Interviewer: The surface this nanobody covers is mostly loops, toward the C-terminal end of a pentapeptide repeat-containing protein from Acaryochloris.

The target is: MVRALLRFGSGNFDLLEILRGGPDAWNQWREENPNQEINLSGADLSGANLHSADLHNAKLSSAKLNGADLRSADLSDAKLNDANLTRAKLSSAKLNNANLVGANLFGAHLFNTDFTNVNLRRAELFGAILFEETKIDPKWLPKPHPR

The starting nanobody is: QVQLVESGGGLVQAGDSLRLSCAASGRISSSSSMGWFRQALGKEREFVAVIIFILGSTYYTDSVKGRFTISRDNAKNTVYLQMNSLKPEDTAVYYCARRRYLNFLTVFEPDGFDYWGQGTQVTVSS

Here is the predicted structure of the unmutated complex.
């Protein structure tokens, strides 16, 4: 049990347990541990409450974030390659400079979301929901076709 | 709240042109879209043209491609449908529609639009 939990750890910390304590506890931990590597690659964070969470520069490759609440989260410079973000709430999230290659954003809520300088190659955006002033280079958006 | 007011309909002959206008009140998000739908007597409301603001792109049903042009005047908060080479088959009530959210799955479906105008009649005689 303890060793399996530490595979998502950073140093002597169980990152999933800290995250499960809520975003305020996570953010306080980040402030207290600014140099700790955040490796959550492959983690199951589906449906997690990550509202306003500081996840900048986090490794989240192949993470399950489907249905997660990422409203106002800081995901700048994060590695989200092949992450499952289906139906994630990304309103006001910062994803500037993130790697989203192959990420699945089907049904994600992209309200005032910052995708400045992102890599969205092969990302699935077809079912995404855009609202307000989402910052995204139009080249990444799907080209819908009438039936 | 957004209100949509169409104008420019009327009775014309085949081959004529008409320009429909849709004046929108209220704030319009750049992540939104507006479009034109039409409903002929005894038929379901169908997609005619859509402009997706964030893409700056326009889309048309096959039967109007090359004849109709949708455009936007941001300064006047107005969307237009320029209808050239009108045919009797274009006879319908034309509705302006706006969606609050942009969803690429439903961008051409009436159910994907949240706000509708009252409609303007276009009648094209042979």
């Amino acid at each position: 049990m303890v060793r399996a939990l530490l595979r998502f750890g950073s140093g002597n910390f169980d990152l999933l347990e800290i995250l499960r304590g809520g975003p305020d506890a996570w953010n306080q931990w980040r402030e207290e541990n600014p140099n700790q590597e955040i490796n959550l690659s492959g983690a199951d964070l589906s449906g997690a409450n990550l509202h306003s969470a500081d996840l900048h520069n986090a490794k989240l490759s192949s993470a399950k974030l489907n249905g997660a609440d990422l409203r106002s989260a800081d995901l700048s410079d994060a590695k989200l390659n092949d992450a499952n973000l289906t139906r994630a709430k990304l309103s006001s999230a910062k994803l500037n400079n993130a790697n989203l290659v192959g990420a699945n954003l089907f049904g994600a809520h992209l309200f005032n979301t910052d995708f400045t300088n992102v890599n969205l190659r092969r990302a699935e955006l077809f079912g995404a929901i855009l609202f307000e002033e989402t910052k995204i280079d139009p080249k990444w958006l799907p080209k819908p076709h009438p039936r | 709240q957004v209100q949509l007011v169409e104008s420019g309909g009327g009775l014309v002959q085949a081959g004529d042109s008409l320009r429909l206008s849709c004046a929108a009140s209220g704030r319009i998000s750049s992540s939104s879209s507006m479009g034109w739908f039409r409903q002929a007597l005894g038929k379901e409301r169908e997609f005619v043209a859509v402009i997706i603001f964030i893409l700056g792109s326009t889309y048309y049903t096959d039967s109007v491609k090359g004849r109709f042009t949708i455009s936007r005047d941001n300064a006047k908060n107005t969307v237009y449908l320029q209808m050239n080479s009108l045919k009797p088959e274009d006879t319908a009530v034309y509705y302006c529609a706006r969606r609050r959210y942009l969803n690429f799955l439903t961008v051409f479906e009436p159910d994907g639009f949240d706000y509708w105008g009252q409609g303007t009649q276009v009648t094209v005689s042979s």

How should we read the results?

Designer: Every structure and outcome is computed, with no experimental confirmation. Numbering is sequential along each chain, and substitutions are always in the nanobody. Each variant is built on and compared with the incumbent, the best design so far.

Interviewer: F53->L changes a CDR2 residue with no steady target contact. Stronger or weaker?

Designer: Stronger, by prediction, so it becomes the incumbent. L53 only grazes target E132, but neighbouring I54 and L55 gain packing on target I136 and P144, while CDR1 loses some contacts. The smaller side chain may let CDR2 settle closer.

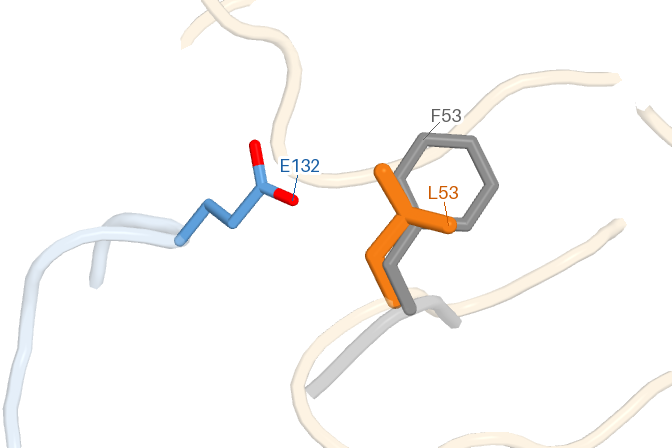
F53->L beside target E132, with the old side chain gray, the new one orange and target residues blue. Throughout, dashed lines are the polar contacts of just the one model drawn; some don't hold up in repeat predictions, and the text doesn't count them.

Interviewer: In CDR3, L102 shares a backbone hydrogen bond with target L130, N103 brushes target F126 to A128, and F108 rests on target P144 to P146. Would L102->W/N103->S/F108->Y bind less well?

Designer: Yes, far less well in the prediction. No reliable binding arrangement emerges. Added bulk could be responsible, but the substitutions can't be separated.

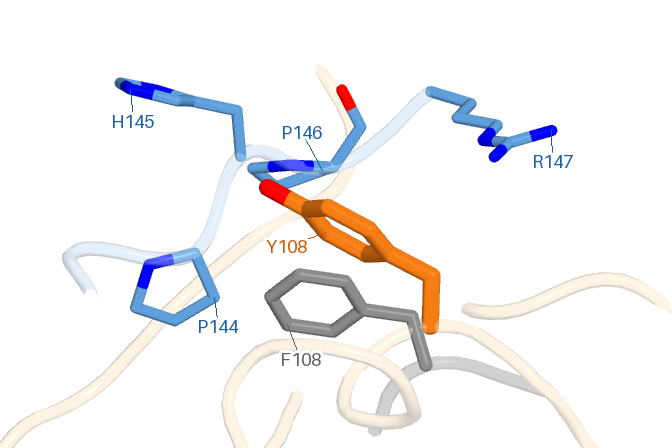
F108->Y laid onto the incumbent's pose, near target P144, H145 and P146.

Interviewer: CDR3's R100 lies against target F131 and forms a salt bridge with target E133. Is R100->G expected to enhance or reduce affinity?

Designer: It is expected to reduce it. Glycine barely reaches target F131 and E132, and the salt bridge disappears. Losing the side chain may also loosen the loop.

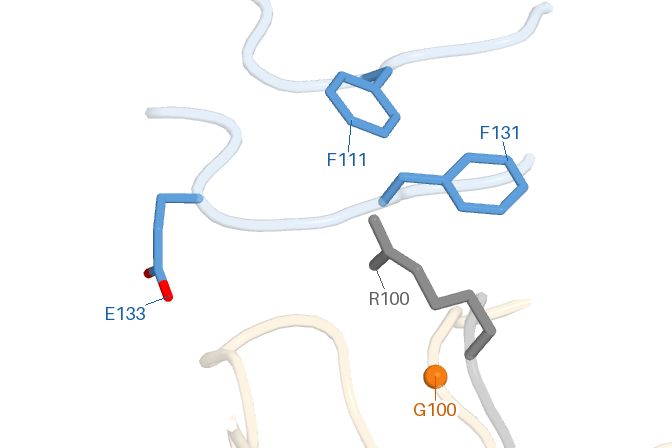
R100->G with target F111, F131 and E133.

Interviewer: R100->G/L102->I/L105->I repeats that change, alters the backbone-bonding position 102, and replaces a leucine lying on target F106, F126 and G127. Would it destabilise the complex?

Designer: Yes, the complex is likely destabilised. I102 keeps the backbone bond, while I105 loses target F106. Since R100->G is unfavorable alone, this says little against the isoleucines.

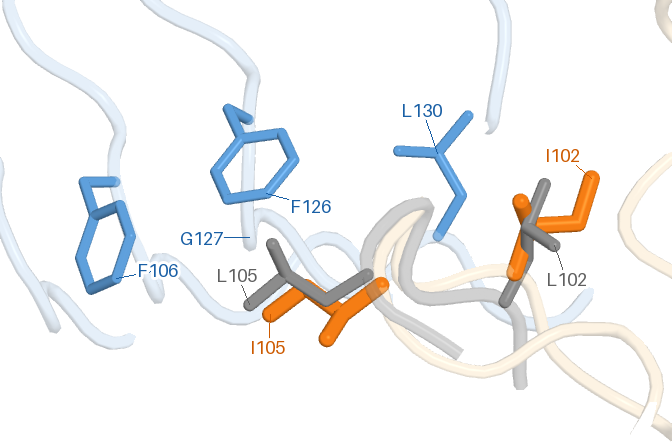
L102->I and L105->I with target F106, F126, G127 and L130.

Interviewer: R100->Y puts a ring where arginine meets target F131 and E133. Does complementarity improve?

Designer: No, predicted binding worsens. Tyrosine still leans on target F131 but forms no salt bridge, which suggests arginine's charge helps in this setting.

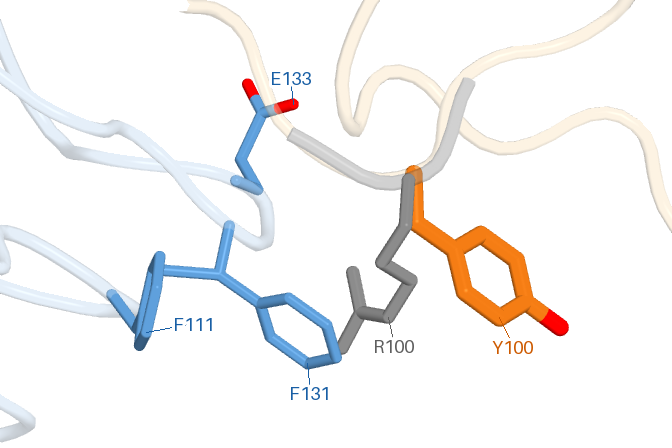
R100->Y with target F111, F131 and E133.

Interviewer: CDR3's F104 nestles among target F126, L130, L141, P142 and P144. How does F104->Y compare with the incumbent?

Designer: It probably underperforms by a wide margin, and the model cannot place it with confidence. Only a hydroxyl is added, so I infer that this nonpolar pocket lacks room or a hydrogen-bond partner for it.

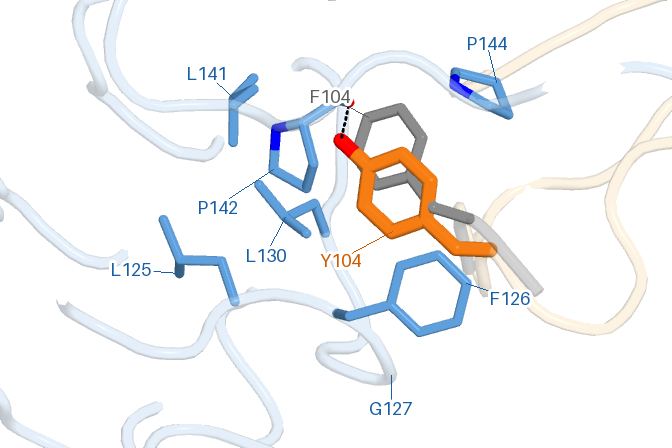
F104->Y among target F126, L130, L141, P142 and P144.

Interviewer: R100->S/Y101->S/F104->L shrinks that pocket residue, the arginine by target F131 and E133, and a tyrosine covering target I129 and F131. Stronger or weaker?

Designer: Neither; it is predicted to be about on par, and the incumbent stays. L104 keeps the pocket contacts except target L141, plausibly because it remains nonpolar. S101 still meets target F131, and S100 skims it. So the salt bridge is dispensable in this combination.

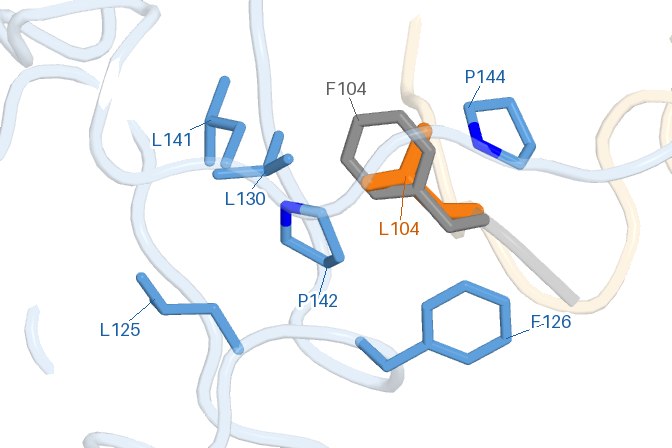
F104->L among target F126, L130, L141, P142 and P144.

Interviewer: Take S33->A/L55->D/L102->I. CDR1's S33 has no steady contact, L55 touches target L141 and P144, and L102 bonds to the backbone of target L130. Would it bind less well?

Designer: No, it is predicted to bind better, and all three substitutions carry forward. D55 lies against target P138 and L141, I102 keeps its bond, and A33 stays off the target. S32 and I54 gain target F131, and L105 gains a backbone bond with target F126. The loops may sit better, though no single substitution earns the credit.

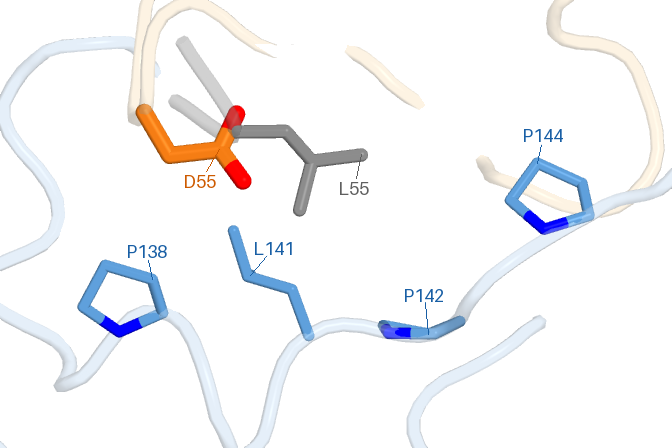
L55->D with target P138, L141, P142 and P144.

Interviewer: R100 now just rests on target F131, Y101 on target I129 and F131, and F108 on target P144 to P146. Is R100->I/Y101->V/F108->I expected to enhance or reduce affinity?

Designer: It is expected to reduce it sharply, with no dependable docking. Three beta-branched residues might distort CDR3 or cover these surfaces poorly.

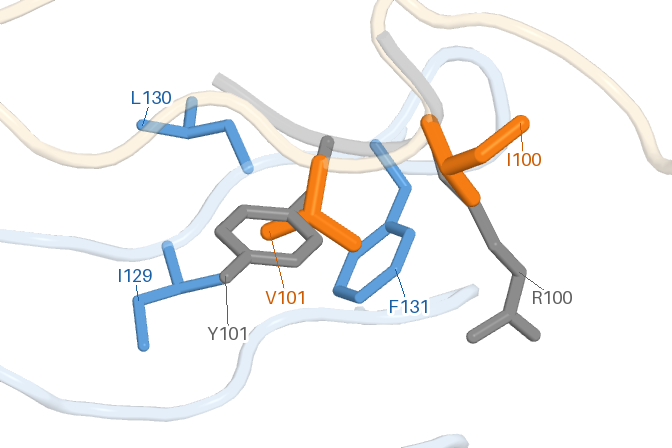
R100->I and Y101->V laid onto the incumbent's pose, near target I129, L130 and F131.

Interviewer: CDR1's S30 hydrogen-bonds to target E133, Y101 covers target I129 and F131, and F104 fills the pocket. Would S30->D/Y101->D/F104->T destabilise the complex?

Designer: Yes, likely severely; the placement becomes uncertain. New negative charges near target E132 and E133 could be repelled, and threonine may be too small and polar for the pocket.

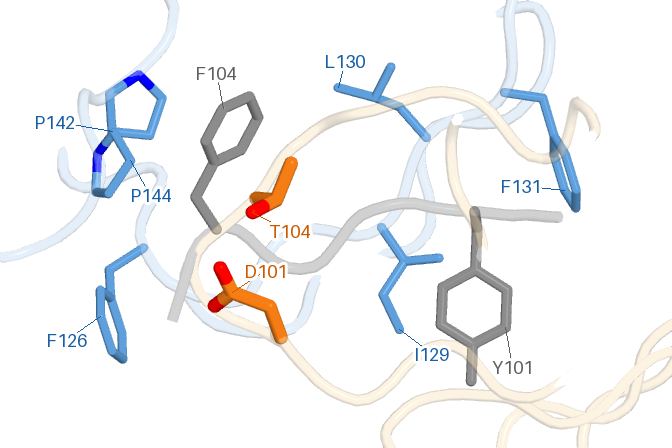
Y101->D and F104->T with target F126, I129, L130, F131 and P144.

Interviewer: CDR2's Y59 sits against target P144. Does Y59->F improve complementarity?

Designer: No, modelled binding worsens. The ring keeps its contact, so packing doesn't explain it. The hydroxyl may matter, perhaps through the nearby target backbone.

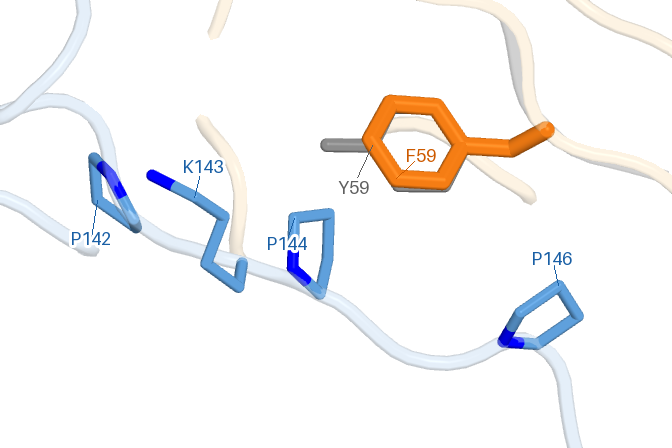
Y59->F with target P142, K143, P144 and P146.

Interviewer: S32 and R100 both touch target F131, while L105 lies on target F106, F126 and G127. How does S32->D/R100->N/L105->V fare?

Designer: It probably falls far below the incumbent, and no convincing complex forms in the model. Aspartate near the target's glutamates and valine's shorter reach are both plausible causes.

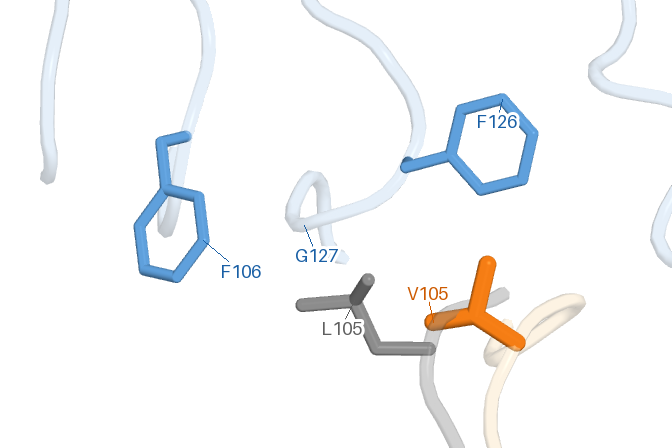
L105->V laid onto the incumbent's pose, near target F106, F126 and G127.

Interviewer: F104->Y/L105->F/F108->Y enlarges the residues in the pocket, on target F106 and F126, and along target P144 to P146. Stronger or weaker?

Designer: Far weaker, by prediction, with no trustworthy placement. F104->Y alone had this effect earlier, so the other two can't be judged here.

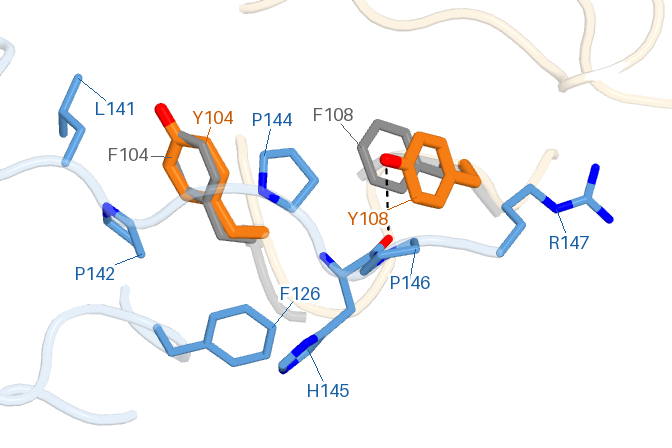
F104->Y and F108->Y with target F126, L141, P142, P144 and P146.

Interviewer: In CDR3, L105 lies on target F106, F126 and G127, V107 touches target P144, and F113 has no steady contact. Would L105->I/V107->L/F113->Y bind less well?

Designer: No, it is predicted to bind far better and becomes the incumbent. I105 keeps the packing but drops the backbone bond to target F126. Neither L107 nor Y113 steadily touches the target, while I102 gains packing on target L130 and S32 on target E132. Those contacts hardly explain so large a gain; a better-supported loop is one possibility.

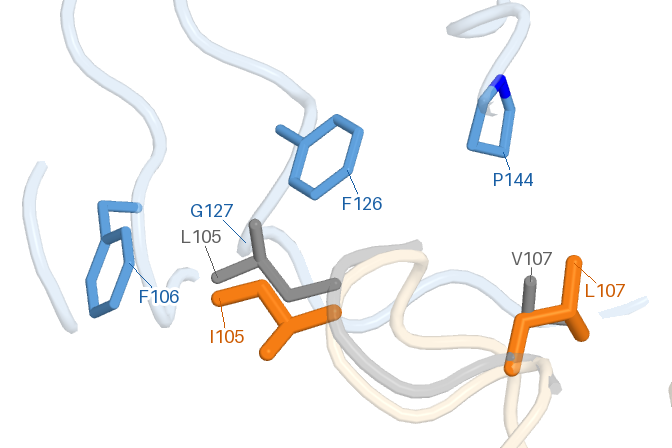
L105->I and V107->L with target F106, F126, G127 and P144.

Interviewer: CDR2's G56 makes no steady target contact. Is G56->D expected to enhance or reduce affinity?

Designer: It is expected to reduce it greatly. D56 doesn't engage the target either. Framework K76 loses its salt bridge to target E132, while R100 regains one with target E133. The cause looks indirect: the turn may need glycine's flexibility, or dislike another negative charge beside D55.

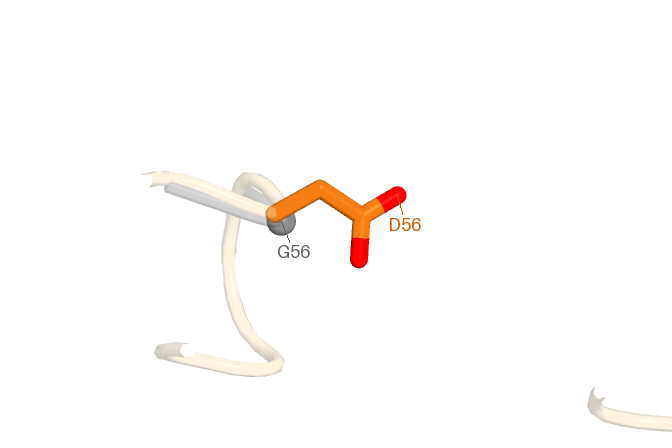
G56->D, with no target residue close enough to be drawn.

Interviewer: I54 spans target L130, F131, E132 and L141, D55 touches target P138, and I105 lies on target F106, F126 and G127. Would I54->L/D55->E/I105->F destabilise the complex?

Designer: Yes, it is likely much less stable. L54 loses target L130 and F131, although E55 adds target L141 and F105 keeps the same partners. Isoleucine's shape may suit position 54 better, but no variant isolates that.

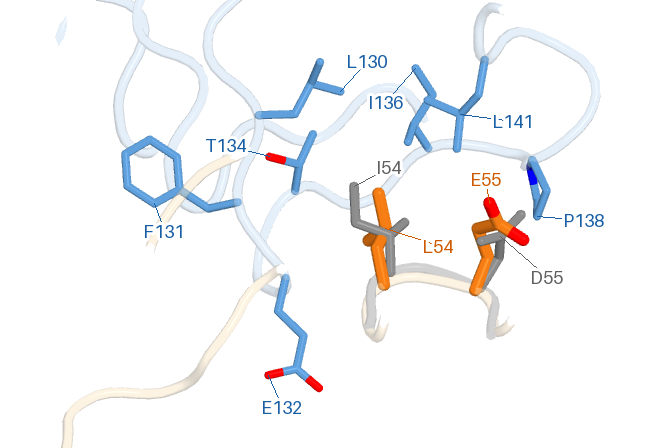
I54->L and D55->E with target L130, F131, E132, P138 and L141.

Interviewer: Which design is best overall?

Designer: The one carrying S33->A/F53->L/L55->D/L102->I/L105->I/V107->L/F113->Y. It is predicted to bind far better than the start, with a confidently modelled interface.

Its sequence is: QVQLVESGGGLVQAGDSLRLSCAASGRISSSSAMGWFRQALGKEREFVAVIILIDGSTYYTDSVKGRFTISRDNAKNTVYLQMNSLKPEDTAVYYCARRRYINFITLFEPDGYDYWGQGTQVTVSS

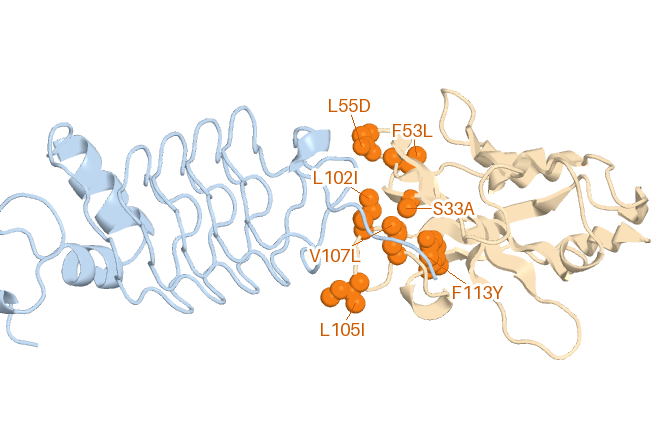
The whole final complex, with the target pale blue, the binder pale orange and side chains that differ from the start as orange spheres.

Interviewer: What does this target want from a binder?

Designer: The predictions favor a largely nonpolar CDR3 anchored through its backbone. Binder position 104 suits phenylalanine, or leucine in one combination, in the pocket formed by target F126, L130, P142 and P144. I102 bonds to the backbone of target L130, I105 covers target F106 and F126, and F108 lies on target P144 and P146. Y101 covers target I129 and F131, though serine is tolerated in one variant.

In CDR2, they favor leucine at 53, isoleucine at 54 against target L130 and F131, glycine at 56, and tyrosine at 59, which in the best design hydrogen-bonds to the backbone of target P142. Around the edge, binder S32 and K76 make polar contacts with target E132.

They disfavor tyrosine at 104, aspartate at 56, phenylalanine at 59, and glycine or tyrosine in place of R100. Adding acidic residues to CDR1 near target E132 and E133 also looks risky, though that evidence comes only from combined substitutions.